The surface this nanobody covered was mostly helical: a patch of leucines and alanines, dotted with serines and acidic side chains and bordered by a loop. It belongs to the molecular chaperone TorD from Gordonibacter, possibly shown here as just one domain. Nothing below was measured, and every structure and outcome is a computed prediction.

The target sequence: MVESAEYRCELEQKKSAYALLSSLFLTLPDEELVGSLQALAATPASGDVGMHEIERYARERQGQPVEETLAELARDRVHLMRGVNKNELRPPYESLYVSSPAQGTLGSLNRFYAESGCRMSDDVKDSPDQIGVEFAFMEHLLSEELAALDEGDADRAEEAARTRERFLSQHLGRWAYEYAKEMKAAAQTGFYRGIAVMIMEAA

The starting nanobody: QVQLVESGGGLVQAGDSLRLSCAASGRTEGIFLMGWFRQAPGKERERVASILLYNGGTDYADSVKGRFTISRDNAKRTLYLQMNTLKPEDTAVYYCAAIDLPKGIYWGQGTQVTVSS

Structure prediction before any mutation:
């Protein structure tokens, strides 16, 4: 495998995307998130479609009480990710989007995580097939590949890349785009619409 | 906790070039956007340029387009601002900024750029 500067840059970009997405799906919105949006509203926007939605959302809520924006994000998150009421979007669990039996899907995911030395922290209560957990695994594999490249360990870098490609073909890539399309259509805020676009571009 | 340290400022003449650097350290994994701002005496801080870490997308203030280039060396965790064809109007303290969506915005200490006629 040729390790060009362009290839390394792409890995760093993917790692950053999956780290952000993992965090947003594995944690509830809080006042710190709203503060970050306020800071984002004060910085230059990029040409990226997903970021424009998020930045616009943040600017439109300038001057609004933090609690009100937080409540809006929390309601939209429940709408998109809880999956209890009939008017809520099918929640982001792989087993709900693929035709394979759920037990087989979860078993395969757990084997991927175990083989890569990944352990769920004691604080994580989410199922192995929740999209945020799958994003975190992608970030882990990208970190391993980058570390191997930094050490000049081409065999380890190639193994991490192959595992990442297998994980995409067997798991994340089978369903994340479909969820993101549905999420974009169902989202009530420009924040979660922008996040949906980011998933579609990452998948 | 993220620390940002700017360097590369100085006194130059109109038409000269300078390259600013911003070294990032600490827990940088959550940062998704970095940028440069500047503040001239008696004026409000204004954006200059930004870069999205997850796709490399860049944006520039109109006043610097075509003259300034933002870039990042991911291996060194360093953000750059190449400033060409400098004008007296570019005189300011230049600040590096980084946004971590859950944690807010981090600022560097600033580096002075002075462009004489």
């Amino acid at each position: 495998m040729v390790e060009s500067a362009e290839y390394r840059c792409e890995l760093e970009q993917k790692k950053s995307a999956y780290a952000l997405l993992s965090s947003l799906f594995l944690t509830l919105p809080d006042e710190e998130l709203v503060g970050s949006l306020q800071a984002l509203a004060a910085t230059p926007a990029s040409g990226d479609v997903g970021m424009h939605e998020i930045e616009r959302y943040a600017r439109e809520r300038q001057g609004q009480p933090v609690e009100e924006t937080l409540a809006e994000l929390a309601r939209d998150r429940v709408h998109l990710m809880r999956g209890v009421n009939k008017n809520e979007l099918r929640p982001p669990y792989e087993s709900l989007y693929v035709s394979s039996p759920a037990q087989g899907t979860l078993g395969s995911l757990n084997r991927f995580y175990a083989e890569s030395g990944c352990r769920m922290s004691d604080d994580v209560k989410d199922s192995p097939d929740q999209i945020g957990v799958e994003f975190a695994f992608m970030e882990h594999l990208l970190s391993e590949e980058l570390a191997a490249l930094d050490e000049g360990d081409a065999d380890r870098a190639e193994e991490a890349a192959r595992t990442r490609e297998r994980f995409l073909s067997q798991h994340l890539g089978r369903w994340a785009y479909e969820y993101a399309k549905e999420m974009k259509a169902a989202a009530q805020t420009g924040f979660y619409r922008g996040i949906a676009v980011m998933i579609m571009e990452a998948a | 906790q993220v620390q940002l340290v700017e360097s590369g400022g100085g006194l130059v003449q109109a038409g000269d070039s300078l390259r600013l650097s911003c070294a990032a350290s600490g827990r940088t994994e959550g940062i998704f956007l970095m940028g440069w701002f500047r503040q001239a005496p008696g004026k409000e801080r204004e954006r200059v340029a930004s870069i999205l870490l997850y796709n490399g997308g860049t944006d520039y203030a109109d006043s610097v387009k075509g003259r300034f280039t933002i870039s990042r060396d991911n291996a060194k965790r360093t953000l750059y601002l190449q400033m060409n064809t400098l004008k007296p109007e570019d005189t300011a303290v230049y600040y590096c900024a980084a946004i971590d969506l859950p944690k807010g915005i981090y600022w560097g200490q600033g580096t002075q750029v002075t462009v004489s006629s």

Residues are numbered sequentially along each chain, without an antibody numbering scheme. In the starting model, the binder's CDR1 and CDR2 lay against the target around L20 and M51, while CDR3 ran past target S36. A script chose the changes, all of them in the binder, and each variant was built on and compared with the best design so far, the parent sequence.

The first variant was G30T, at a CDR1 glycine that had no steady contact with the target. Should the binder carry this threonine, the prediction went, its affinity would rise. T30 packed against target A19, suggesting that a small side chain could use a surface glycine had left uncovered. It joined the parent sequence.

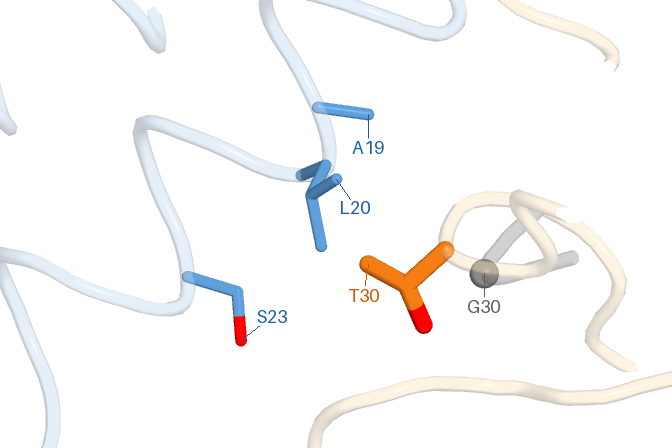
G30T near target A19, L20 and S23, with the old side chain in gray, the new one in orange and target residues in blue. The close-ups each come from a single predicted structure, whose polar contacts are dashed; only those that persist from model to model count as bonds in the text.

T30V then exchanged the threonine resting on target A19 for a residue of similar shape. With valine, the binder likely ranked below the parent sequence. V30 only grazed A19, and binder F32 and Y54 lost their contacts with target L40 and M51, respectively. Threonine's hydroxyl may have helped position the loop, although it showed no hydrogen bond to the target.

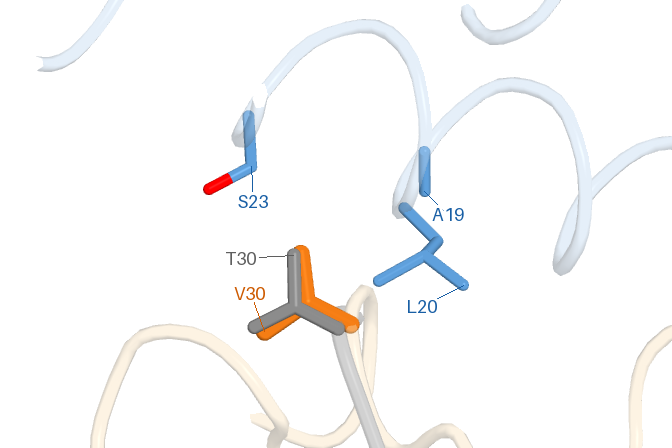
T30V beside target A19, L20 and S23.

In CDR3, L101I altered a leucine that nestled among target L20, L33, L37 and F191 and hydrogen-bonded to S36 through its backbone. When isoleucine was introduced, the complex was predicted to be weaker. I101 still sat among hydrophobic residues and reached target L24, but it lost L37 and the hydrogen bond. Branching so close to the backbone may have shifted the loop, so L101 stayed.

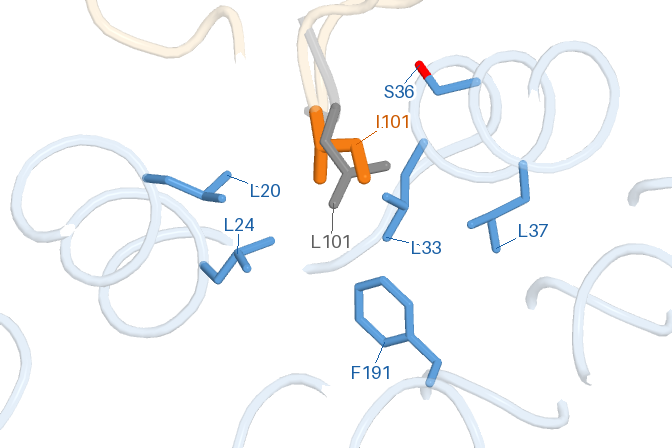
L101I among target L20, L24, L33, S36, L37 and F191.

Next door, P102V replaced a proline that brushed the target around L20, S23, L24, E32, L33 and S36. Predicted binding went down. Valine made only faint contact with E32, L33 and S36, and binder L101 came away from target F191. It probably gave up proline's rigidity without being long enough to gain any packing in return.

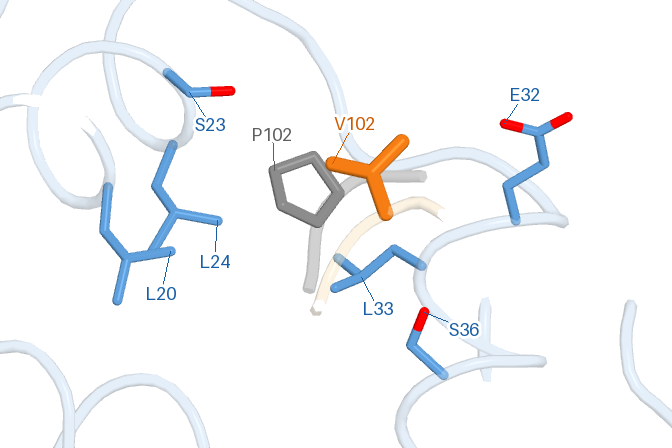
P102V with target L20, S23, L24, E32, L33 and S36.

G56T added a side chain to a CDR2 glycine that just reached target Q13. A binder carrying it was expected to lose affinity. Threonine touched Q13 just as lightly, so the contacts offered no explanation; perhaps the loop needed glycine's backbone freedom.

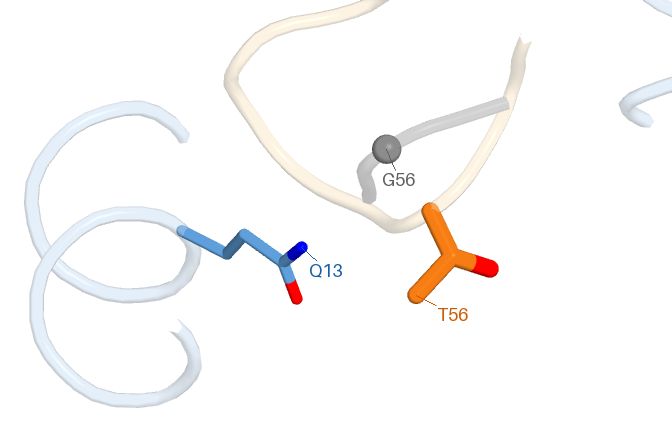
G56T next to target Q13.

Also in CDR2, T58M lengthened a residue that skimmed target S46. With methionine, the binder likely ranked alongside the parent sequence. M58 found no steady partner, which suggested a position on the fringe of the interface, and the threonine was retained.

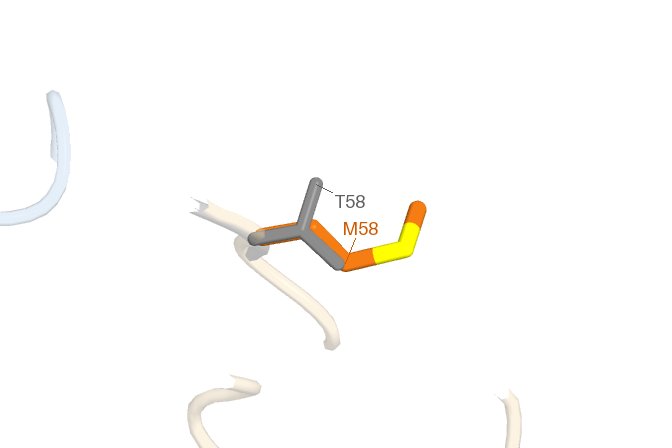
T58M, with no target residue close enough to draw.

I31F changed a CDR1 isoleucine that had no lasting contact with the target. When phenylalanine was introduced, the modelled complex was tighter. The contacts did not explain this: F31 had no steady partner on the target either, and binder Y54 even lost its packing against target M51. An effect on the shape of the loop was one possibility. F31 was carried forward.

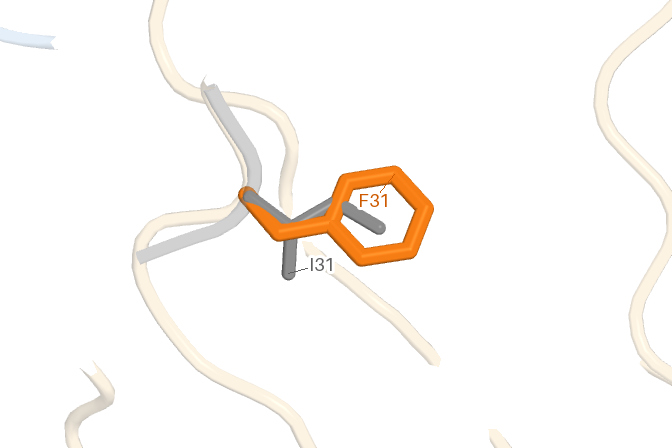
I31F, with no target residue within drawing range.

L52S put a small polar residue where a CDR2 leucine lay against target A45 and M51. Predicted binding fell sharply. Serine lost both contacts and merely brushed target S46, while binder I99 came off target A39. The target's methionine seemed to need a sizeable hydrophobic partner here, and the leucine remained.

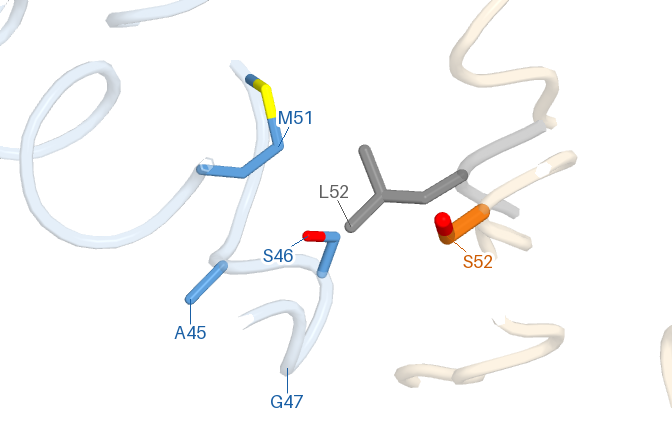
L52S near target A45, S46, G47 and M51.

T58S/L101N combined a change at the threonine skimming target S46 with one at the leucine that packed against target L20 and L33 and bonded to S36. Should the binder carry both, its affinity was expected to drop steeply. The model could no longer place it on the target with confidence. A polar amide among leucines was the likelier culprit, particularly as position 58 had tolerated methionine, but neither change was tried alone.

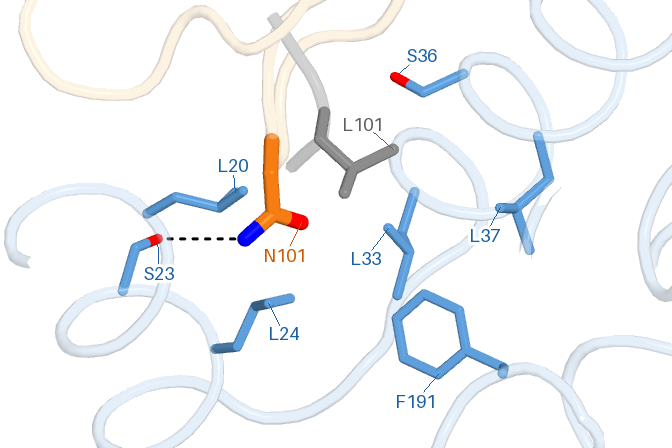
L101N among target L20, S23, L24, L33, S36, L37 and F191.

G104F placed a large ring on a CDR3 glycine whose backbone hydrogen-bonded to target S36. With this change, the binder likely ranked far below the parent sequence. No reliable bound arrangement emerged, perhaps because the loop passed too close to the target helix to leave room for a side chain.

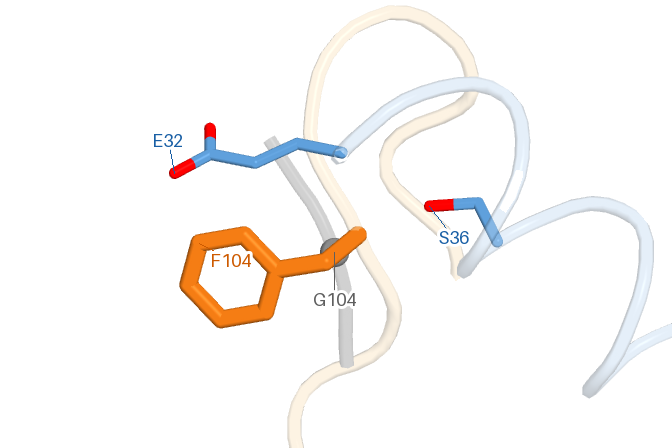
G104F by target E32 and S36.

G104D tried a smaller, charged residue at the same glycine beside target S36. When it was introduced, the predicted complex was much weaker. Yet the backbone hydrogen bond survived, and binder L101 and P102 gained packing against target L37 and L20, respectively, so the contacts did not account for the loss. Repulsion from target E32 may have contributed, but a need for glycine's small size or flexibility would explain the phenylalanine result too. G104 stayed.

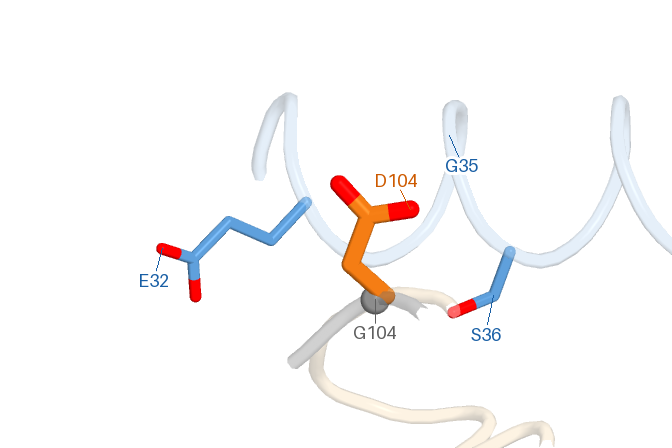
G104D by target E32, G35 and S36.

I99N made a polar residue of the CDR3 isoleucine that covered target S36, A39 and L40. Computed binding declined. Asparagine hydrogen-bonded to S36, including its backbone, but the hydrophobic packing disappeared, as did a contact between binder framework residue F37 and target T43. The new bonds apparently did not pay for the lost packing, plausibly because an amide can bond just as well to water.

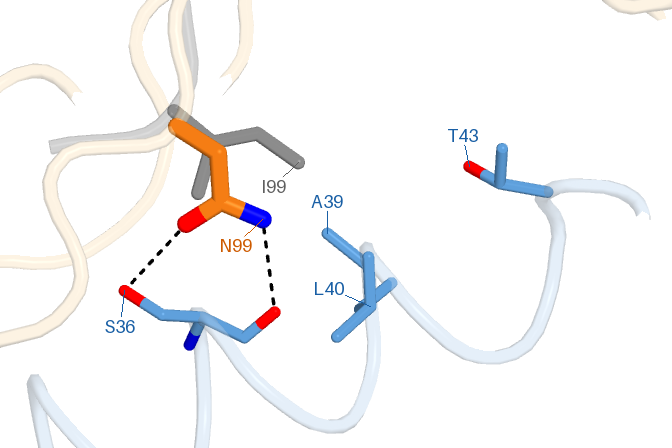
I99N facing target S36, A39, L40 and T43.

L53P/P102F changed two lightly engaged residues: a CDR2 leucine grazing target Q13 and S16, and the CDR3 proline hovering near target S23 and L33. A binder carrying the pair was predicted to gain affinity. P53 still only grazed Q13 and S16, whereas F102 packed against target S23 and L24. Binder T30 and Y54 also gained target L20, and binder F32 gained target I54. The ring may have reached a surface that proline and valine could not, and P53 may have stiffened CDR2, but their contributions could not be separated. Both entered the parent sequence.

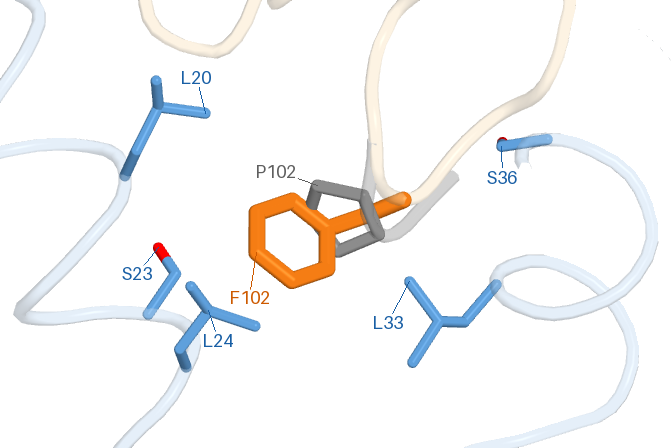
P102F with target L20, S23, L24, L33 and S36.

D59N/I99V altered a CDR2 aspartate that hydrogen-bonded to the backbone of target G47, along with the isoleucine resting on target A39 and L40. With these changes, the binder likely ranked below the parent sequence. N59 lost the hydrogen bond, the shorter V99 kept only a glancing contact with target S36, and binder T30 slipped off target L20. Either a poorer hydrogen-bond acceptor or a smaller hydrophobic side chain could have been responsible, and both changes were dropped.

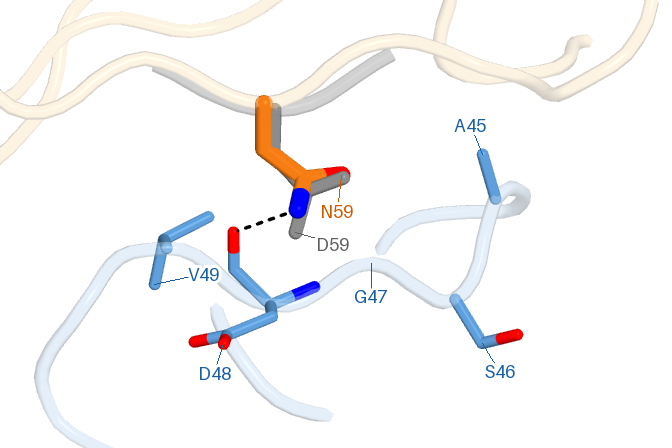
D59N along target A45, S46, G47, D48 and V49.

L52I rearranged the CDR2 leucine, which by then packed against target D48 and M51. When isoleucine was introduced, the complex was predicted to be tighter. Its partners were unchanged, so the gain had no obvious source. Unlike serine, it kept the hydrophobic bulk, and its shape may have fitted slightly more snugly. I52 was carried forward.

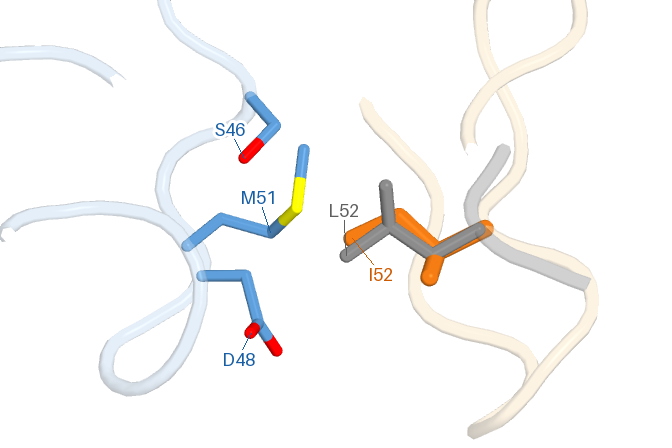
L52I against target S46, D48 and M51.

F32T removed the CDR1 ring that spanned target L20, L40, M51 and I54. Predicted binding went down by a wide margin. Threonine held on to L20 alone. Binder T30 lost target L20, and binder L101 lost target L20 and L24 while picking up F191. The ring probably filled a hydrophobic hollow and helped seat the residues around it, so it stayed.

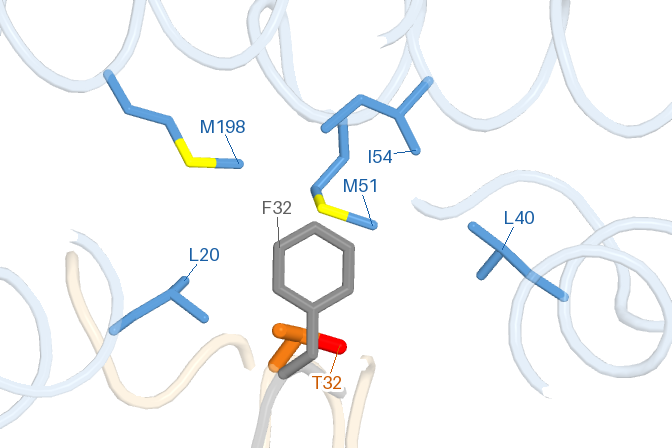
F32T among target L20, L40, M51, I54 and M198.

G104T put a small, uncharged side chain on the glycine bonded to target S36. Should the binder carry it, a large loss of affinity was expected. The model found no convincing placement on the target. Aromatic, acidic and small polar residues had all fared badly here, which pointed to a need for glycine itself.

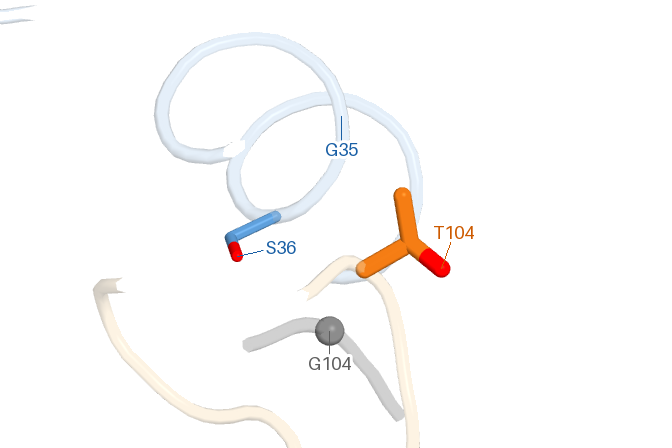
G104T by target G35 and S36.

The best design overall was therefore G30T/I31F/L52I/L53P/P102F, which was predicted to bind far better than the starting nanobody and had a confidently modelled interface.

Its sequence: QVQLVESGGGLVQAGDSLRLSCAASGRTETFFLMGWFRQAPGKERERVASIIPYNGGTDYADSVKGRFTISRDNAKRTLYLQMNTLKPEDTAVYYCAAIDLFKGIYWGQGTQVTVSS

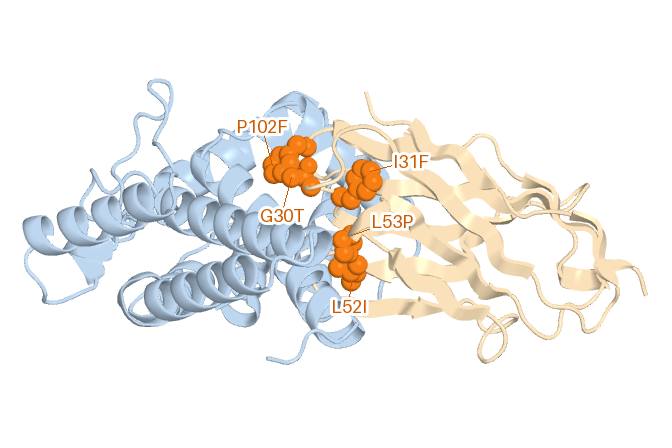
The final complex, with the target in pale blue, the binder in pale orange and the side chains that differ from the start as orange spheres.

For this target, the predictions favored well-fitted hydrophobic side chains at the center of the interface. On the binder, that meant a ring at 32 over target L20, L40, M51 and I54, isoleucine at 52 against M51, isoleucine at 99 over A39 and L40, and leucine at 101 among L20, L24 and L33. Threonine suited position 30, beside target A19. F102, on target S23 and L24, was favored in combination with P53, and F31 helped without a steady contact.

The backbones of binder D100, L101 and G104 all hydrogen-bonded to target S36, and glycine was the only favored residue among those tried at 104. Binder Y54 covered the target around S16, L20 and M198, while binder N55, N74 and K103 made polar contacts with target D48, E12 and E32, respectively, though none of these binder residues was varied. The predictions argued against adding side chains at 56 or 104, shrinking the central hydrophobic residues or making them polar, and assuming that similar residues such as leucine and isoleucine were interchangeable.